Reading a Mixed-Charge Groove: Binder Trials on Immunity Protein 22

The target is immunity protein 22 from Pantoea, possibly one domain of it. The site poses a chemical problem: acidic side chains crowd one part, arginines crowd another, and greasy and aromatic residues lie between them. A binder has to answer both charges while covering the oily middle. Here the binder is a minibinder of 82 residues. All structures and verdicts below are computed, and no binding has been measured.

Target sequence: MNRLIVKKYKENDGIQLIDLSVVGNDINHSLFLGKVDVNEFIGWFLKHEREIREDELPIEIIIYKSLAENVHYSYDTMDVDDDDLVDQMYNYRRGHCLRFASRGCDFPEIYIGKVRGLYEISKFSAAESWKYYIDIEEFFKGIKC
Starting design: MKEKIVLRLYFFLASFLDDEKIKILKALYKKIKKVLRKNDEKLDKIIEILEKHAKKVKEKGEEVSDEENKEFFEKVEKIIKS

Here is the predicted structure of the unmutated complex.
Amino acid sequence: MNRLIVKKYKENDGIQLIDLSVVGNDINHSLFLGKVDVNEFIGWFLKHEREIREDELPIEIIIYKSLAENVHYSYDTMDVDDDDLVDQMYNYRRGHCLRFASRGCDFPEIYIGKVRGLYEISKFSAAESWKYYIDIEEFFKGIKC
Amino acid sequence: MKEKIVLRLYFFLASFLDDEKIKILKALYKKIKKVLRKNDEKLDKIIEILEKHAKKVKEKGEEVSDEENKEFFEKVEKIIKS
Repeated sequence: MNRLIVKKYKENDGIQLIDLSVVGNDINHSLFLGKVDVNEFIGWFLKHEREIREDELPIEIIIYKSLAENVHYSYDTMDVDDDDLVDQMYNYRRGHCLRFASRGCDFPEIYIGKVRGLYEISKFSAAESWKYYIDIEEFFKGIKC
Repeated sequence: MKEKIVLRLYFFLASFLDDEKIKILKALYKKIKKVLRKNDEKLDKIIEILEKHAKKVKEKGEEVSDEENKEFFEKVEKIIKS
């Protein structure tokens, strides 16, 4: 189980550089290093805490694909005439894709959520793909303090 | 094919818009789905407009004004009704 850490470089909560990273045994991976409105970014996690902890992807997952890859794959396989499913996928993305935590920039499509009883943070793109299991309780405890 | 392109553009654009504008975009998406079954030429024009705005939003982010988004919505609606 890895630790998910948001590091702020200034003591205030304004627009500033942050480093979102995963830390574990022999792992130290900076997932995103860039400027965000810290109040907006942290506020998004707190607003969607229940969704992140409790929601599962509303489609059948492919077990060996990451959460991010399953979302990406659904764009090719989802029945566009199934309005309820399209709405469910939109709502899932709104509460689980970190791009929504900083809408003013082209923040990467990084997904956080529950998969088969574990908590995952992942990215799936042509340039870069990765997946980590994280301690979600420690993460939320950390951002609340 | 084109229906998947429209869905991808809908989800992409929705990630940059506030809740009020998302309501508008969602209503447009539903109308565009009806066009999917009726008129390929009209659909091609709509996709071109969606792709152009998606590119603008990706490049400019917050600098895309409310007026620019309104013009985009009106342009799509006009093609739908034409």

On the target, the acidic side includes Asp76, Asp81, Asp83 and Asp87, the basic side Arg93, Arg94, Arg99 and Arg103. Met78, Val80, Val86, Met89, Tyr90 and Phe100 supply the greasy surface. The binder's helix 1 lies across that surface, with Leu7 and Phe11 packed into it. Helix 2 adds mostly charged contacts, and Lys58 and Glu62 reach the target near Asp106 and Gly104.

The template is the best design so far, at first the starting design. Mutations join it only when a trial is predicted better.

1. Do E3T, Y10P, F12Q and F16I, all in helix 1, together help or hurt?
Result: Hurts, and by a large margin in the prediction; the template stays. In the template, Glu3 packs on target Val80 and Phe16 on target Arg99, while Tyr10 and Phe12 make only slight contact. The model cannot place the variant reliably, so its new contacts can't be read. Proline inside a helix often disrupts it, so Y10P is a plausible culprit, but the four mutations are not separated.

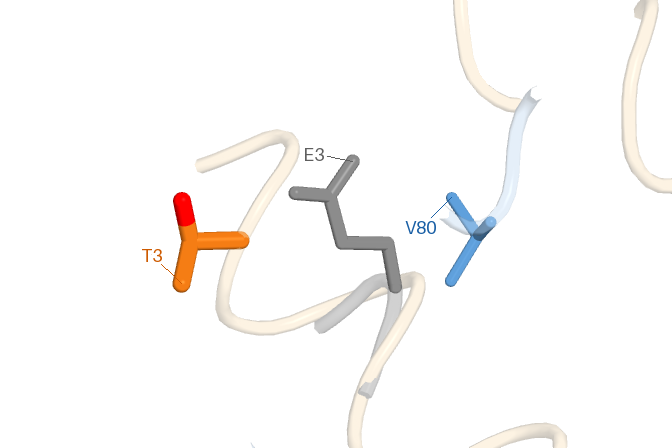
Close-up of E3T laid onto the earlier design's pose, with the old side chain gray, the new one orange and target Val80 blue. Throughout, dashed lines are the polar contacts of just the one model drawn; the description keeps to bonds found in a majority of the models.

2. Rate L7V and S15F in helix 1, K58R in helix 3 and E62K in a loop, made together, as positive, negative or null for affinity.
Result: Null, most likely; the template stays. Phe15 covers more target surface than Ser15, adding Arg93, Cys97 and Glu109 to Arg99 and Phe100. Against that, Val7 keeps Val80 but gives up Met78 and Val86, and Arg58 loses the salt bridge Lys58 makes with Asp106. Residue 62 stays packed on Gly104. Gains and losses may offset each other, though the set can't show which mutation does what.

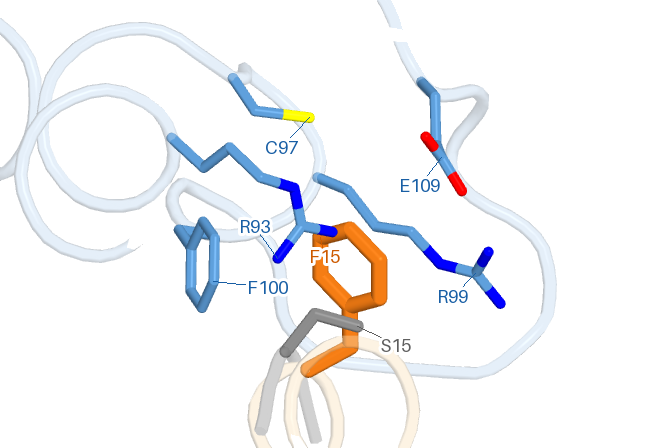
Close-up of S15F with target residues Arg93, Cys97, Arg99, Phe100 and Glu109.

3. If the E62I variant were made, would it lose grip on the target?
Result: No, its grip is predicted to stay about the same; the template stays. Residue 62 sits in a loop beside target Gly104, and both glutamate and isoleucine pack there. Glycine has no side chain to reward either a charge or a greasy group, which may be why the swap matters little.

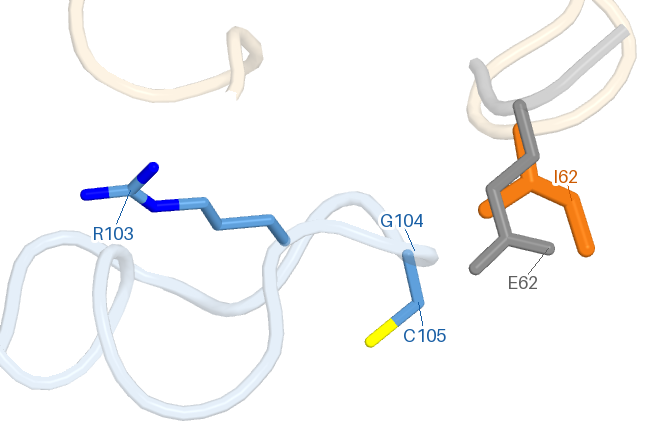
Close-up of E62I with target residues Arg103, Gly104 and Cys105.

4. Is the A14Q variant, changed in helix 1, predicted to be the better binder here?
Result: Yes, predicted better; A14Q joins the template. Ala14 packs only on target Tyr90. Gln14 keeps that contact, adds Phe100 and hydrogen-bonds to Arg93. Nearby, Tyr10 gains Val86 while Phe11 gives up Tyr90. The likely reason is that glutamine is long enough to cover more surface and polar enough to satisfy an arginine.

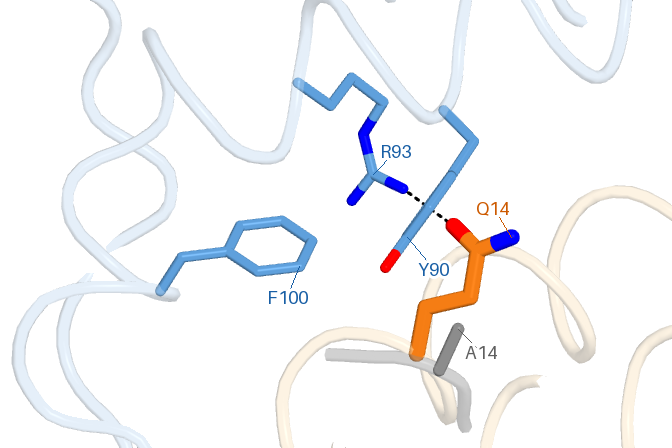
Close-up of A14Q with target residues Tyr90, Arg93 and Phe100.

5. Do R8Q in helix 1, K26R and R37V in helix 2 and G61Q in a loop together help or hurt?
Result: Hurts, by prediction; the template stays. Gln8 still packs on target Tyr75 but loses Arg8's salt bridge with Asp76. Arg26 has only slight contact where Lys26 pairs with Asp87, and Val37 drops the pairing of Arg37 with Asp81. Residue 61 grazes Gly104 either way. Three lost salt bridges on the acidic side probably explain the decline, but their shares are unknown.

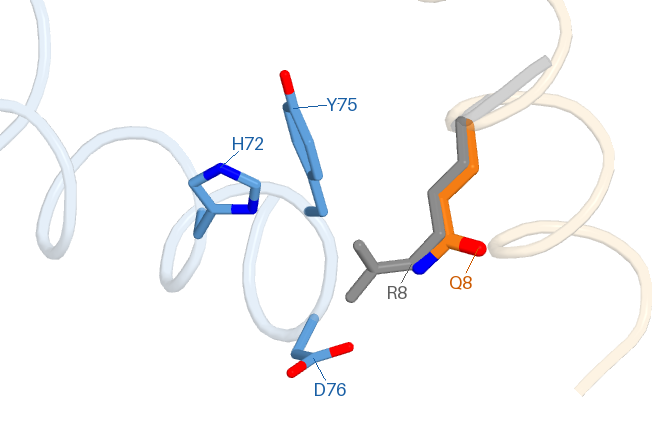
Close-up of R8Q with target residues His72, Tyr75 and Asp76.

6. Rate D19L, at the start of helix 2, as positive, negative or null for affinity.
Result: Negative, most likely; the template stays. In the current template, Asp19 forms a salt bridge with target Arg103. Leu19 only brushes Tyr90 and Arg94. Lys4 and Leu7 each pick up a contact with Met78, yet this doesn't rescue the variant. Leucine has no charge to offer an arginine, which likely accounts for the loss.

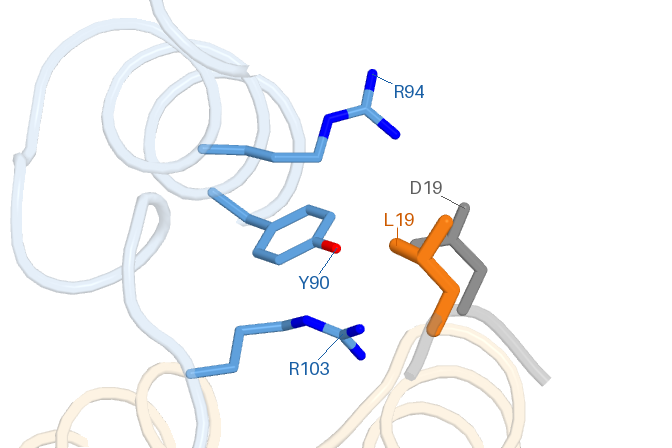
Close-up of D19L with target residues Tyr90, Arg94 and Arg103.

7. If a variant carried E3D and F16L in helix 1, K26V in helix 2 and E62P in a loop, would it lose grip on the target?
Result: Yes, its grip is predicted to loosen; the template stays. Asp3 still packs on target Val80. Leu16 loses Phe16's packing on Arg99, Val26 loses the salt bridge with Asp87, and Pro62 keeps its packing on Gly104 but not the backbone hydrogen bond. Valine cannot replace lysine's charge, a likely part of the cause, though the mutations are tested only as a group.

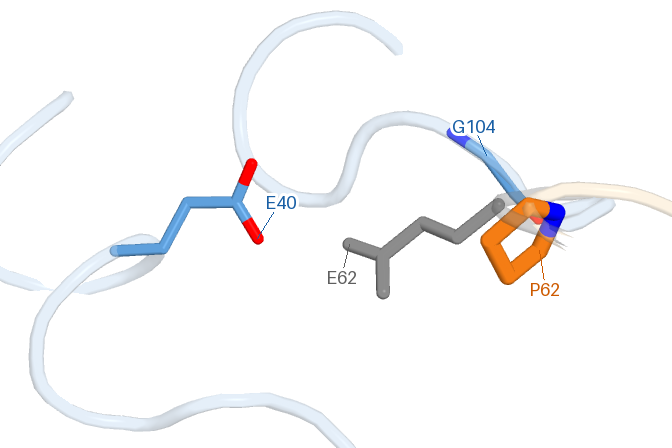
Close-up of E62P with target residues Glu40 and Gly104.

8. Is the S15P variant, changed near the end of helix 1, predicted to be the better binder here?
Result: Yes, predicted far better; S15P joins the template. Serine and proline pack on the same two target residues, Arg99 and Phe100. The differences appear elsewhere: Lys4 hydrogen-bonds to the backbone of Met78, Leu7 packs on Met78 and Phe11 on Tyr90. Proline's less polar surface may suit this spot, but the contacts alone don't explain so large a gain.

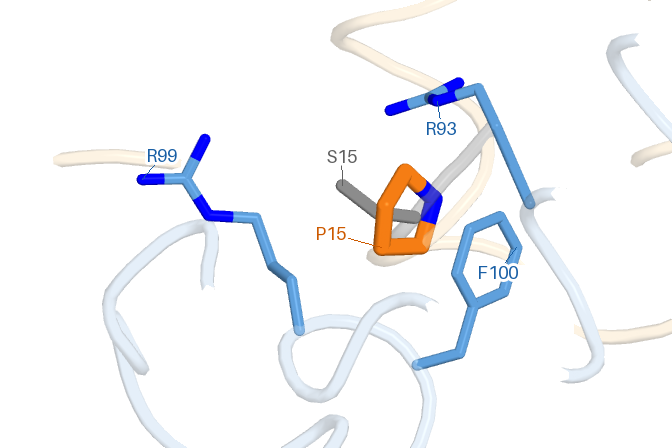
Close-up of S15P with target residues Arg93, Arg99 and Phe100.

9. Does R37K, in helix 2, help or hurt?
Result: Neither, by prediction; the template stays. Arg37 and Lys37 both form a salt bridge with target Asp81. Lys4 loses its hydrogen bond to the backbone of Met78, without a clear cost. The positive charge is probably what counts at position 37, and both side chains carry it.

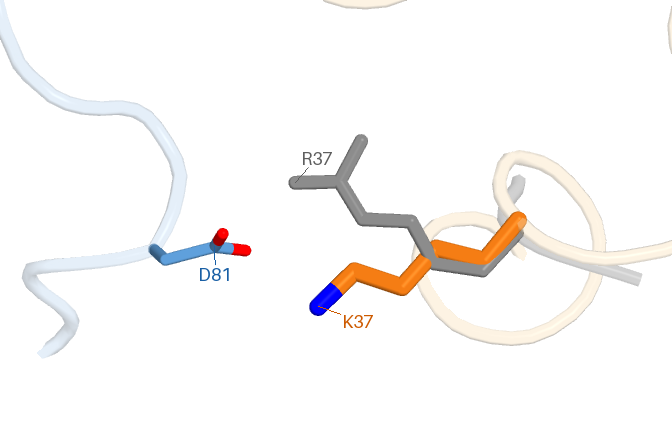
Close-up of R37K with target residue Asp81.

10. Rate K4Q, in helix 1, as positive, negative or null for affinity.
Result: Null, most likely; the template stays. Lys4 packs on target Asp76 and its side chain hydrogen-bonds to the backbones of Asp76 and Met78. Gln4 keeps the packing and the bond to Met78 but not the one to Asp76. A neutral polar side chain seems able to do most of the same work.

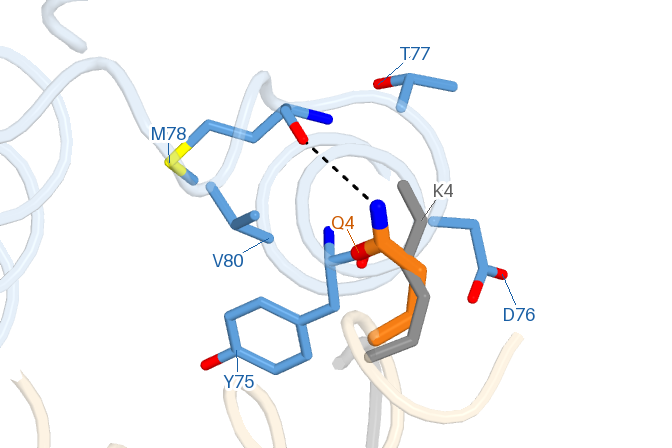
Close-up of K4Q with target residues Tyr75, Asp76, Thr77, Met78 and Val80.

11. If a variant carried E3P and K4Q in helix 1 with E62K and S65T in loops, would it lose grip on the target?
Result: No, its grip is predicted to tighten; all four mutations join the template. Pro3 packs on target Val80 as Glu3 does, and Gln4 behaves as in the previous trial. Lys62 stays on Gly104 and gains a backbone hydrogen bond with it. Residue 65 has no steady contact before or after. K4Q alone is predicted neutral, so the gain probably needs at least one of its partners, but the trial doesn't say which.

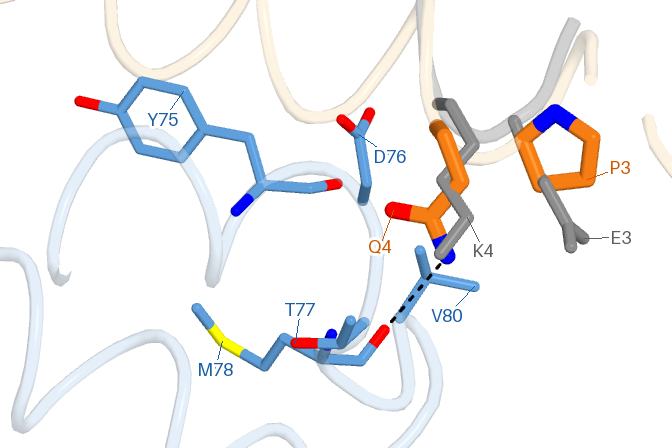
Close-up of K4Q and E3P with target residues Tyr75, Asp76, Thr77, Met78 and Val80.

12. Is the I22L variant, changed in helix 2, predicted to be the better binder here?
Result: No, predicted worse; the template stays. Ile22 and Leu22 both pack on target Tyr90, and no other contact changes. The two side chains are equally greasy but differently branched, so shape may matter here. The listed contacts don't settle it.

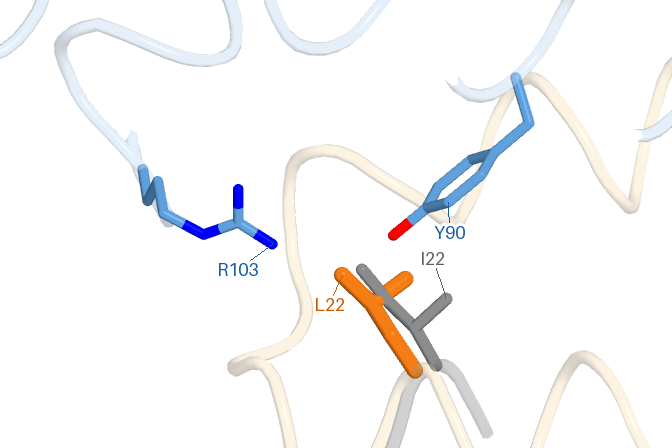
Close-up of I22L with target residues Tyr90 and Arg103.

13. Does N39S, in a loop, help or hurt?
Result: Neither, by prediction; the template stays. Asn39 has no steady contact with the target, and neither does Ser39. Exchanging one small polar residue for another away from the interface would be expected to change little.

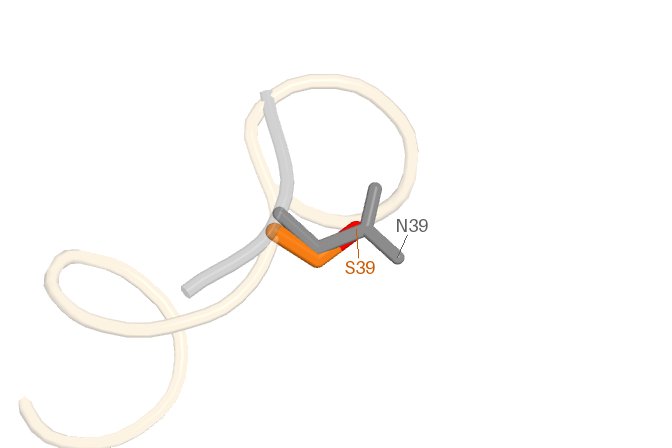
Close-up of N39S, with no target residue near enough to be drawn.

14. Rate R8Y in helix 1, D18N and E63D in loops and K58R in helix 3, made together, as positive, negative or null for affinity.
Result: Negative, most likely; the template stays. Tyr8 still packs on target Tyr75 but loses Arg8's salt bridge with Asp76. Arg58 loses Lys58's salt bridge with Asp106. Residue 18 only grazes Arg103 in both versions, and residue 63 has no steady contact. Missing charge pairs are the likeliest cause, without proof of which matters more.

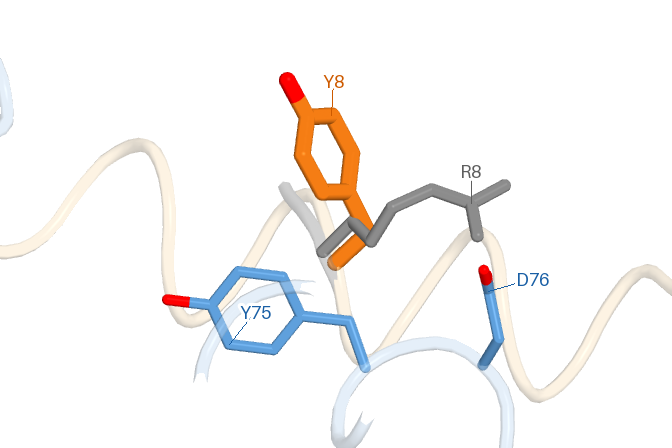
Close-up of R8Y with target residues Tyr75 and Asp76.

15. If the P15D variant, changed in helix 1, were made, would it lose grip on the target?
Result: Yes, its grip is predicted to loosen; the template stays. Asp15 gains salt bridges with target Arg93 and Arg99, but loses Pro15's packing on Phe100 and sits near the like charge of Glu109. Gln14 also leaves Phe100, and Phe16 leaves Arg99. The new charge pairs apparently don't repay the lost packing.

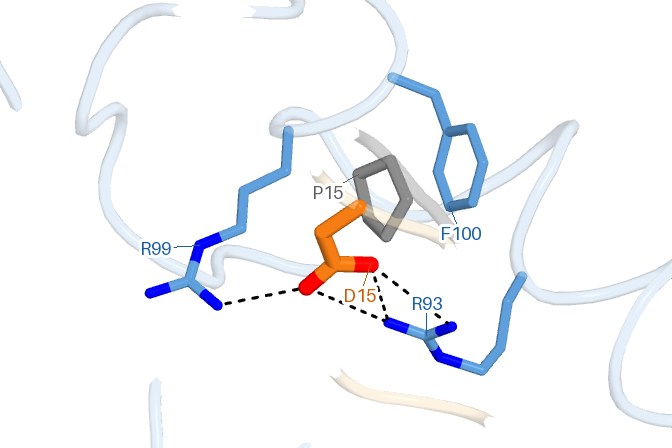
Close-up of P15D with target residues Arg93, Arg99 and Phe100.

16. Is the Q4D variant, changed in helix 1, predicted to be the better binder here?
Result: No, predicted worse; the template stays. Gln4 packs on target Asp76 and hydrogen-bonds to the backbone of Met78. Asp4 loses both and places a negative charge near Asp76. Repulsion between like charges is the probable reason.

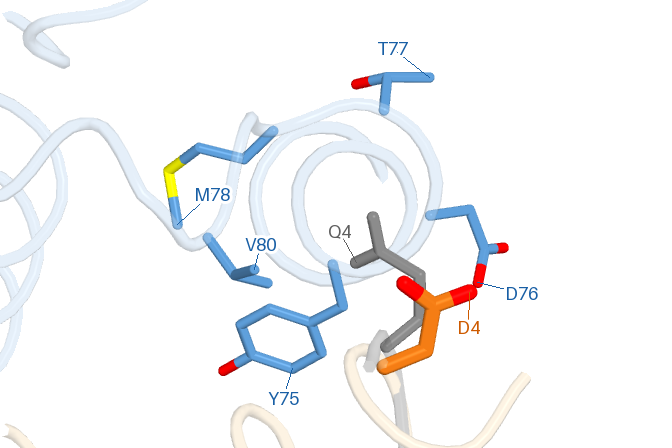
Close-up of Q4D with target residues Tyr75, Asp76, Thr77, Met78 and Val80.

17. Does L17D, in the loop after helix 1, help or hurt?
Result: Hurts, and by a large margin in the prediction; the template stays. Leu17 makes only slight contact with target Arg103, and the model finds no dependable placement for the variant. An acid near an arginine might be expected to help, so the contacts don't explain this result. Position 17 may simply tolerate a charged side chain poorly.

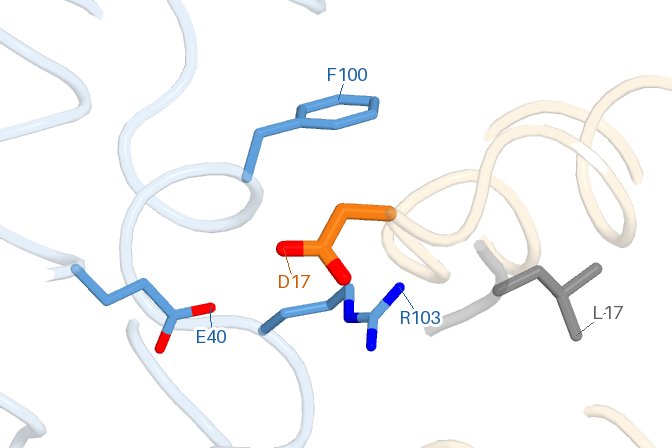
Close-up of L17D laid onto the earlier design's pose, with target residues Glu40, Phe100 and Arg103.

18. Rate P15S, in helix 1, as positive, negative or null for affinity.
Result: Negative, most likely, and strongly so; the template stays. Ser15 packs on target Arg99 and Phe100 just as Pro15 does, but Phe11 loses its packing on Tyr90. That mirrors the Phe11 contact gained when proline first arrived. Serine's greater polarity may be part of the reason, though the contacts again seem too similar for so large a change.

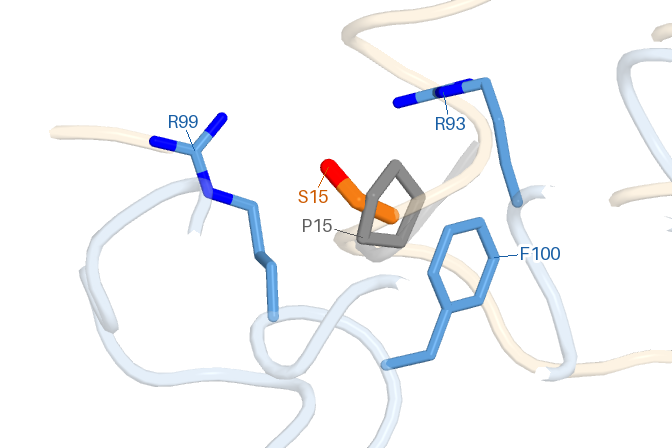
Close-up of P15S with target residues Arg93, Arg99 and Phe100.

The best design is therefore the template left standing after trial 18. It carries E3P, K4Q, A14Q, S15P, E62K and S65T, and is predicted to bind far better than the starting design.

Final design: MKPQIVLRLYFFLQPFLDDEKIKILKALYKKIKKVLRKNDEKLDKIIEILEKHAKKVKEKGKEVTDEENKEFFEKVEKIIKS

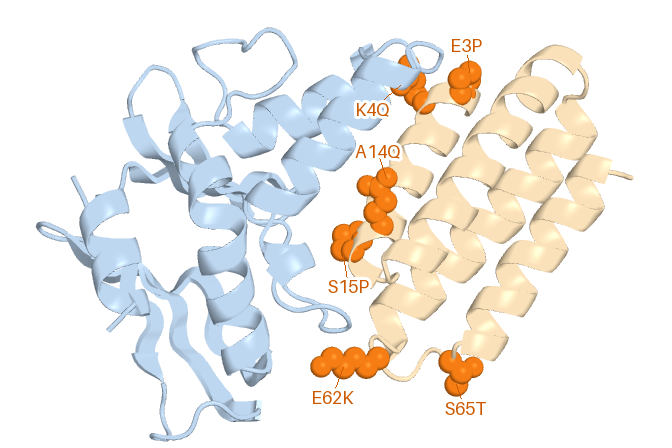
The whole final complex, with the target pale blue, the binder pale orange and the side chains that differ from the start shown as orange spheres.

What does this target want from a binder? The predictions favor a helix 1 that covers the greasy middle, with Leu7 and Phe11 at its center. Position 14 favors a long polar side chain that can reach Arg93 while packing on Tyr90 and Phe100. Position 15 favors proline over serine or aspartate, each tested singly, though the reason remains open.

Facing the target's acids, the predictions favor positive charge at position 37, where lysine and arginine serve alike, and probably at 8 and 26, where the losses came in grouped trials. Position 4 accepts lysine or glutamine but not aspartate. Facing the arginines, Asp19 earns its place, and replacing it with leucine is predicted to cost affinity. Position 22 favors isoleucine over leucine.

Avoid acids beside Asp76, a charge at position 17, and trading packing at position 15 for salt bridges. Position 62 is more forgiving: isoleucine alone changes little, and lysine appears in both a neutral set and a better one. The value of Pro3, Lys62 and Thr65 individually remains untested.